Side-chain recognition between a nanobody and the toxin Doc

The starting design is a nanobody (VHH) that sits against a largely helical surface of its target, the toxin Doc from the PVC group of bacteria. All structures and binding effects described here are computed, and none is measured.

Target sequence: MKEPRWITPAVIHAMHEELLARFGGLSGVRDEGMLASALGSPKKSFAYKGSSLYEQAADYAVGIVKNHPFVDGNKRTGFMAAYVFLLANGKNFSTTEEAVVLQTLSLAAGEISGAEYALWLEDSCE

Starting nanobody sequence: DVQLVESGGGLVQPGGSLRLSCAASGFTSSIRSMGWFRQAPGKEREFIGAIILSRGSTFYAVSVKGRFTISRDNSKNTLYLQMNSLRPEDTAVYYCAAREPSYSSPPKYWHYWGQGTLVTVSS

The predicted pose of the binder on its target:
């Protein structure tokens, strides 16, 4: 199996800035270490646990949504990282905006696990 | 009507293995996923893992990953949970569940549930 195309620091920063421009919020990284951890977690999962693309996408979302590496925009950026990762690796994600909001808020609140978020991600791909 | 019936629970020693079955009937094409949950005394119901029926993709909670395996038989009417390296903390009532597309339902909602089978891990 080929290694997936990972989200780079340059891409995550560009993504975050674009989301702030569109939806508002304060710029900046609150915790550089947490951001590095969030970008590294899917790679560790791939290398050591044999995770799927969908589990890796969920790892991005968990690391950003729950650990808040940015000052603002963590929920939107976390979902967008998962989404862009899936698209970059050849998956077609399609769902409603309402589902995105409900699932990502539930993840942030601890109401669903990363595994349940991954299930939703795959269930939403054609 | 969709019906789910679990079997295979029982008493097992720590480090042992047990295989649970979930016989499913009345499925429509709208059922997309099946899964396993457990509930230990005094605790909330915990997601264990799931399978997407059309793809065979499986998902596991961190607490069981590497020890538990979800599979289906060739008829696609029975879901299994193979539990290895069992620990006393795995003691719970285990439930089979099935889910339709969740766009209109809360994220934690699963549409169909079995009645459960008890697994006890004790010396």
């Amino acid at each position: 199996m080929k290694e997936p195309r990972w989200i780079t620091p340059a891409v995550i920063h560009a993504m975050h800035e674009e989301l702030l421009a569109r939806f508002g919020g304060l710029s900046g990284v609150r915790d550089e270490g947490m951001l590095a951890s969030a970008l590294g977690s899917p790679k560790k999962s791939f290398a050591y646990k044999g995770s799927s693309l969908y589990e890796q996408a969920a790892d991005y979302a968990v690391g950003i949504v729950k650990n808040h590496p940015f000052v603002d925009g963590n929920k939107r950026t976390g979902f967008m990282a998962a989404y862009v990762f899936l698209l970059a690796n050849g998956k077609n994600f399609s769902t409603t905006e309402e589902a995105v909001v409900l699932q990502t808020l539930s993840l942030a609140a601890g109401e669903i696990s990363g595994a349940e978020y991954a299930l939703w991600l795959e269930d939403s791909c054609e | 009507d969709v019906q789910l019936v679990e079997s295979g629970g029982g008493l097992v020693q720590p480090g042992g293995s047990l295989r649970l079955s979930c016989a499913a009937s009345g499925f429509t094409s709208s059922i997309r996923s099946m899964g396993w949950f457990r509930q230990a005394p005094g605790k909330e119901r915990e997601f264990i893992g799931a399978i997407i029926l059309s793809r065979g993709s499986t998902f596991y909670a961190v607490s069981v990953k590497g020890r538990f395996t979800i599979s289906r038989d060739n008829s696609k009417n029975t879901l299994y949970l193979q539990m290895n390296s069992l620990r006393p903390e795995d003691t719970a009532v285990y439930y089979c569940a099935a889910r339709e597309p969740s766009y209109s339902s809360p994220p934690k909602y699963w549409h169909y549930w079995g009645q459960g089978t008890l697994v006890t891990v004790s010396s």

Residues are numbered sequentially along each chain, without an antibody numbering scheme. The binder's CDR2 loop gathers around target L119 and E122: A50 touches the leucine, I52 and F59 lie against both, and R55 and S57 make polar contacts with the glutamate. From CDR1, R32 forms a salt bridge with target D123. From CDR3, P107 rests among target L102, Q103, S106 and I112, while W110 reaches target L119. The framework sets F47 against target A115 and E116, and pairs K65 with target E55.

Each candidate carries substitutions in the binder and is compared with the template, the best design so far. The starting design is the first template.

1. The variant with F to M at position 59 is predicted to be far less able to bind the target. In the template, the F59 ring lies across target A118, L119 and E122, whereas the candidate cannot be placed reliably. Methionine is hydrophobic but flexible, and probably makes a poor replacement for a flat ring.

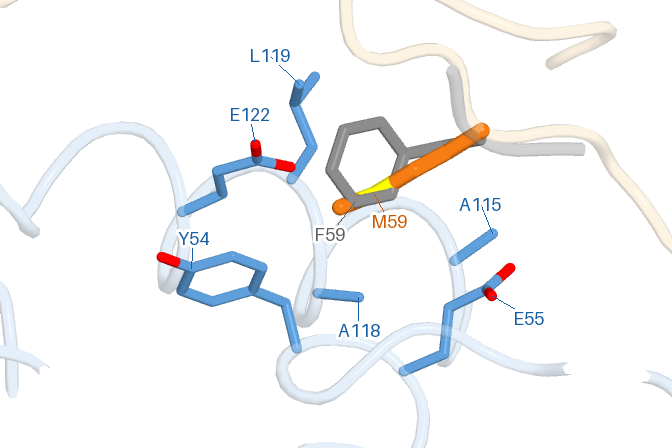
F to M at position 59, with the old side chain in gray, the new one in orange and target residues, including A118, L119 and E122, in blue. Throughout, dashed lines are the polar contacts of just the one model drawn; the text goes by what most predictions agree on, which may be fewer bonds.

2. Following Y to K at position 103 and K to F at position 108, the complex shows severely impaired predicted binding. In the template, binder Y103 only grazes target T95 and A99, and binder K108 lies against target E111. Removing a positive charge beside that glutamate may be costly, but the candidate has no dependable pose and the two effects cannot be separated.

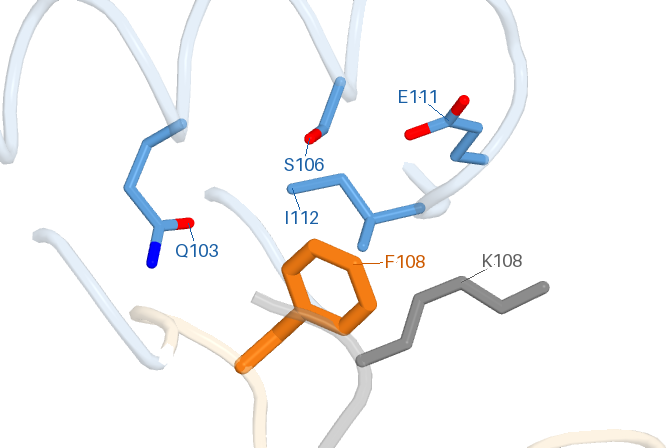
K to F at position 108, overlaid on the template's pose near target Q103, S106, E111 and I112.

3. There is reason to expect that A to Q at position 50 makes binding much weaker. The binder's A50 methyl group meets target L119 directly. With glutamine, the model finds no convincing arrangement, which suggests that a longer, polar side chain does not fit beside the leucine.

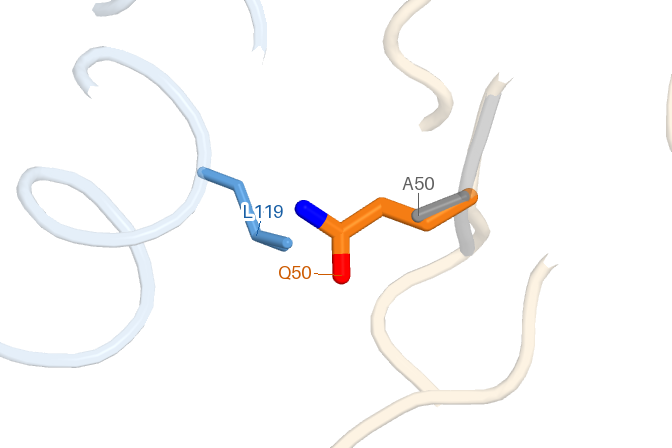
A to Q at position 50, overlaid on the template's pose beside target L119.

4. It would seem that F to R at position 59 leaves predicted affinity far lower. Arginine might appear to suit the nearby target E122, yet no reliable complex emerges. Its charge presumably cannot repay the loss of a ring over target A118 and L119.

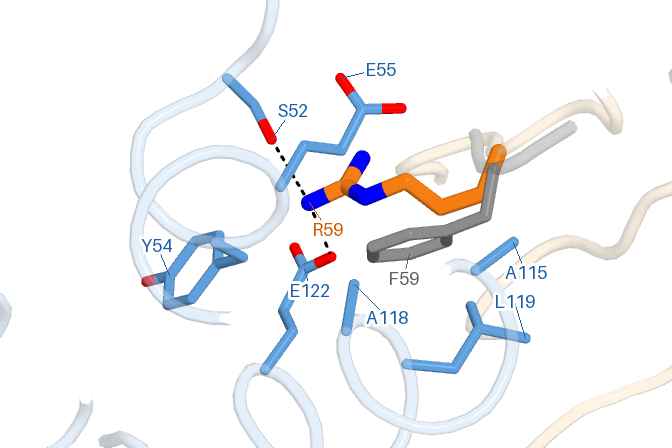
F to R at position 59, with target E55, A118, L119 and E122.

5. The variant with A to W at position 50 and R to N at position 99 is expected to bind far less well. In the template, binder A50 touches target L119 and binder R99 only brushes target Q103. The candidate's placement is uncertain. Crowding by the bulky indole is plausible, although the loss of arginine may also matter.

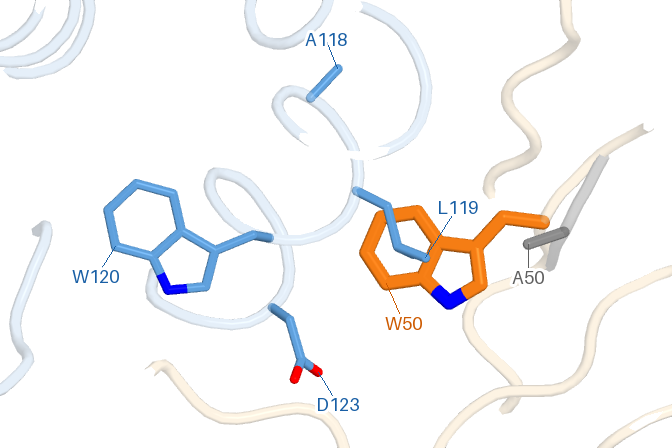
A to W at position 50, overlaid on the template's pose near target A118, L119, W120 and D123.

6. Following F to W at position 59, modelled binding is greatly impaired. The phenyl ring's fit over target A118, L119 and E122 gives way to an unsettled pose. Aromatic character alone appears insufficient, perhaps because the indole is too broad.

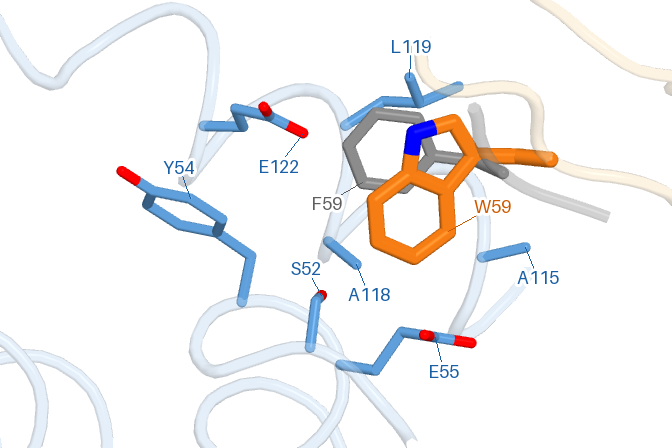
F to W at position 59, with target A115, A118, L119 and E122.

7. There is reason to expect that F to Y at position 59 makes binding stronger. Tyrosine keeps the ring against target A118 and L119, adds contact with target E55, and forms a hydrogen bond to target E122. The likely advantage is a hydroxyl donor for the carboxylate on a ring that already fits. This candidate becomes the template.

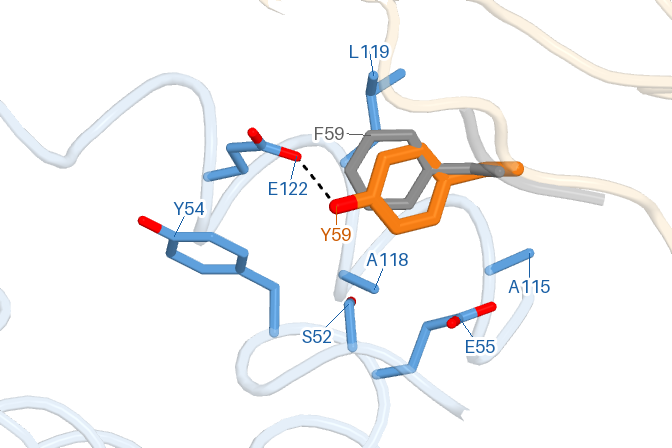
F to Y at position 59, with target E55, A118, L119 and E122.

8. It would seem that R to K at position 55, together with P to Q at position 101, leaves predicted affinity higher. Lysine retains arginine's packing against target E122 and its hydrogen bonds to the backbone of E122 and C125, but lacks the E122 salt bridge and the bond to the E126 backbone. Binder P101 scarcely reaches target D123, and glutamine finds no lasting partner. These contacts do not explain the gain, and neither substitution can be credited alone. Both pass into the template.

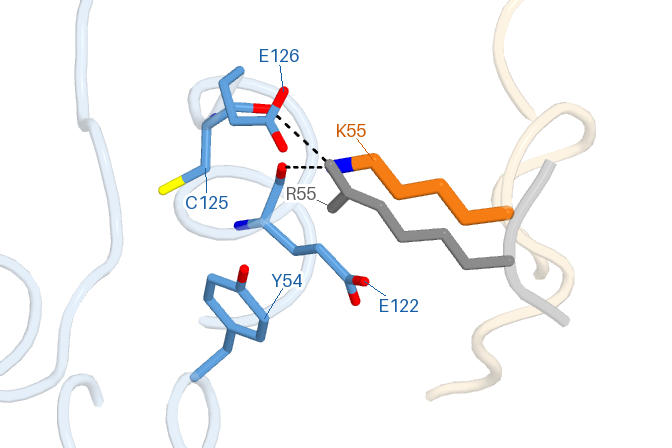
R to K at position 55, with target Y54, E122, C125 and E126.

9. The variant with K to Y at position 55 and P to Y at position 107 is predicted to be less able to bind. Binder Y55 still touches target E122 and bonds to the C125 backbone, but loses the bond to the E122 backbone. At position 107, tyrosine trades proline's contacts with target A99 and L102 for L119 and D123. Its side chain bonds to D123, and the loop backbone bonds to target Q103. The added hydrogen bonds may not offset the altered packing, though either substitution could be responsible.

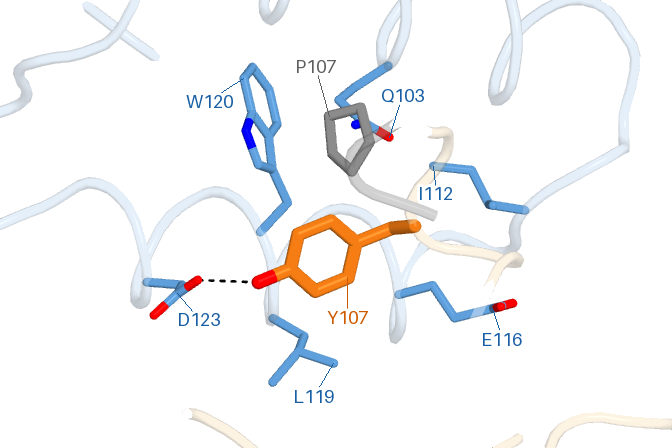
P to Y at position 107, with the old binder overlaid on the new pose near target Q103, L119, W120 and D123.

10. Following I to L at position 52, the complex shows improved binding in the model. Leucine preserves the contacts with target L119 and E122 and extends to D123. Meanwhile, binder A50 and W110 ease away from target L119, and binder Y59 loses its packing against target E122 while keeping the hydrogen bond. Moving the side-chain branch one carbon outward probably suits the helix surface better. The template now includes L52.

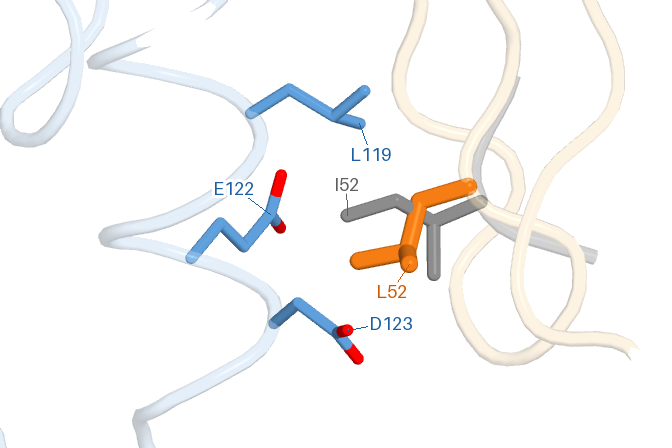
I to L at position 52, with target L119, E122 and D123.

11. There is reason to expect that K to F at position 55 makes binding neither appreciably stronger nor weaker. Phenylalanine stays against target E122 but cannot make lysine's hydrogen bonds to the target backbone. Binder S33 and W110 gain contact with target L119, which may compensate. The template keeps K55.

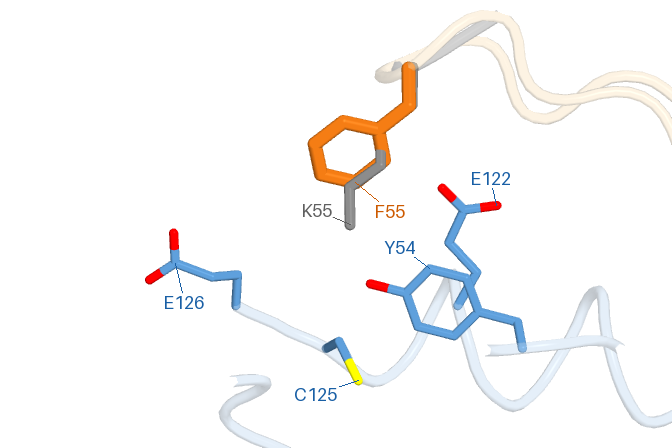
K to F at position 55, with target Y54, E122, C125 and E126.

12. It would seem that Y to R at position 59 leaves computed affinity much lower. Arginine forms a salt bridge with target E122 and a hydrogen bond to target S52, but gives up tyrosine's contacts with target A115 and A118. Binder R32 also loses its bond to the backbone of target D123. As in candidate 4, charge appears a poor exchange for a well-seated ring.

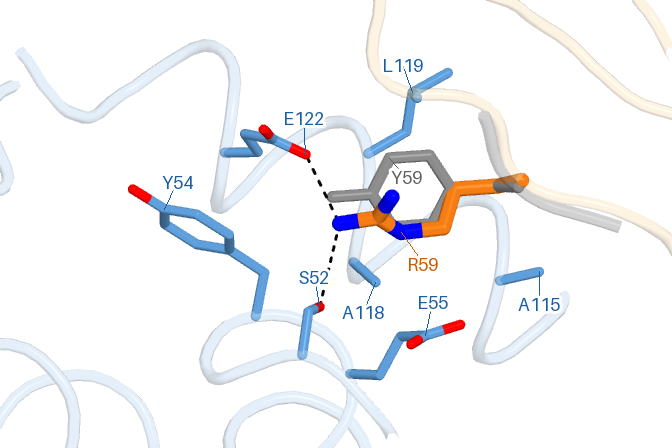
Y to R at position 59, with target S52, E55, A115, A118, L119 and E122.

13. The variant with P to L at position 107 is predicted to bind about as well as the template. Leucine keeps target Q103 and I112 as neighbours and exchanges L102 and S106 for W120. The loop gains backbone hydrogen bonds to target Q103, binder P106 takes over target L102, and binder K108 forms a salt bridge with target E111. The two arrangements seem roughly equivalent, and P107 stays.

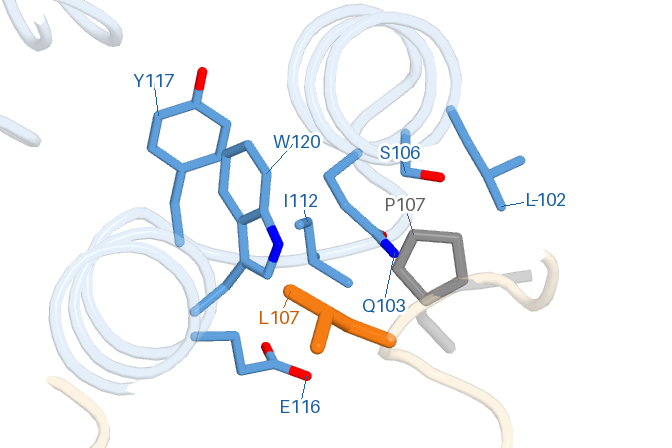
P to L at position 107, with target L102, Q103, S106, I112 and W120.

14. Following L to Y at position 52, predicted binding is sharply impaired. Leucine fits against target L119, E122 and D123, whereas the tyrosine candidate yields no trustworthy pose. The site probably lacks room for a long, rigid aromatic side chain.

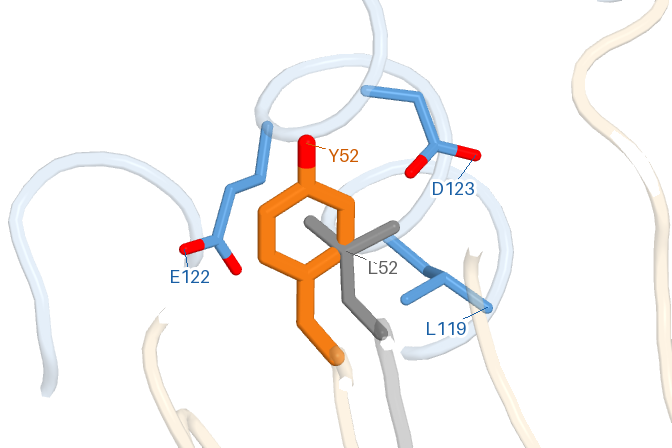
L to Y at position 52, with target L119, E122 and D123.

15. There is reason to expect that A to L at position 50 makes binding far weaker. Binder A50 now only skims target L119, yet enlarging it leaves the complex poorly defined. Since glutamine, tryptophan and leucine all appear in much poorer candidates, size is a likelier obstacle than polarity.

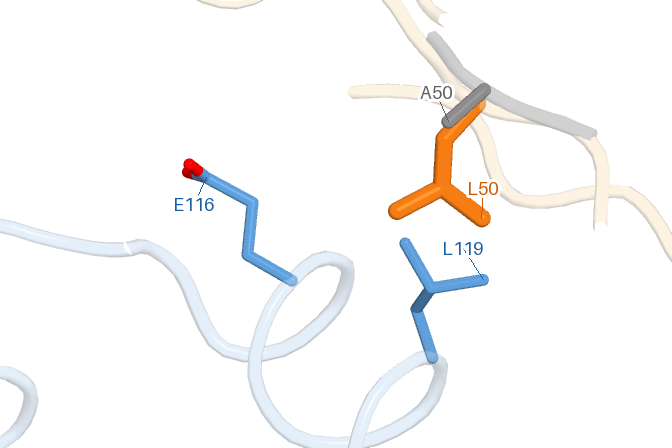
A to L at position 50, overlaid on the template's pose near target E116 and L119.

16. It would seem that Y to F at position 59, combined with W to F at position 110, leaves predicted affinity far lower. Binder F59 covers target A118, L119 and E122, but lacks the hydrogen bond to E122 and the contacts with E55 and A115. Position 110 loses its faint touch on target L119, and binder Y103 parts from target T96. Candidate 7 suggests that the missing hydroxyl contributes, but its share is not isolated here.

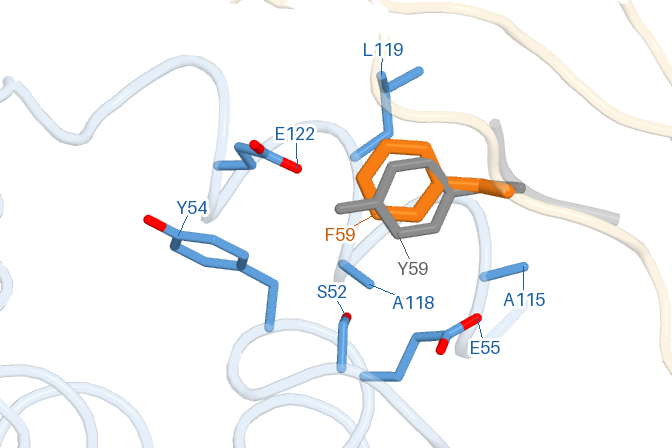
Y to F at position 59, with target E55, A115, A118, L119 and E122.

17. The variant with R to G at position 99 is expected to be far less able to bind. Binder R99 has no persistent contact with the target, yet the glycine candidate cannot be positioned with confidence, so direct contacts offer no explanation. Arginine may support the shape of CDR3, which glycine would loosen.

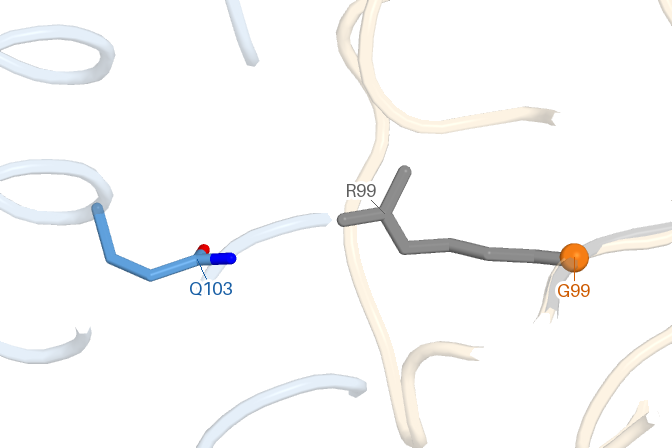
R to G at position 99, overlaid on the template's pose near target Q103.

The best design overall is candidate 10, which carries I to L at position 52, R to K at position 55, F to Y at position 59 and P to Q at position 101. Its interface is modelled with confidence, and it is predicted to bind far better than the starting design.

Final nanobody sequence: DVQLVESGGGLVQPGGSLRLSCAASGFTSSIRSMGWFRQAPGKEREFIGAILLSKGSTYYAVSVKGRFTISRDNSKNTLYLQMNSLRPEDTAVYYCAAREQSYSSPPKYWHYWGQGTLVTVSS

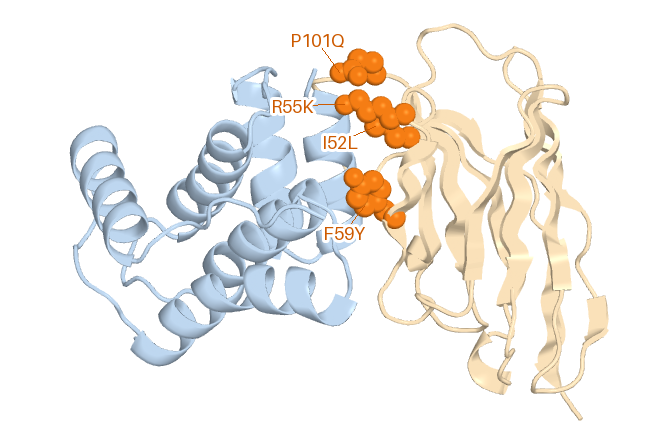
The whole final complex, with the target in pale blue, the binder in pale orange and the side chains that differ from the start as orange spheres.

The predictions favor a binder that closely fits the target helix from A115 to D123, covering L119 and offering hydrogen bonds to E122. They prefer tyrosine at binder position 59, where it does both, leucine at position 52 and a small alanine at position 50. Around this core, binder R32, S57 and K65 make polar contacts with target D123, E122 and E55 respectively, and binder F47 rests on target E116, although no candidate tests these positions.

The edges appear more tolerant: lysine and phenylalanine fare similarly at binder position 55, as do proline and leucine at position 107, though tyrosine at both is disfavored. The predictions argue against extra bulk at position 50, tyrosine at position 52, and methionine, tryptophan or arginine at position 59, even where a salt bridge results. They also favor keeping binder R99, despite its lack of a steady partner on the target.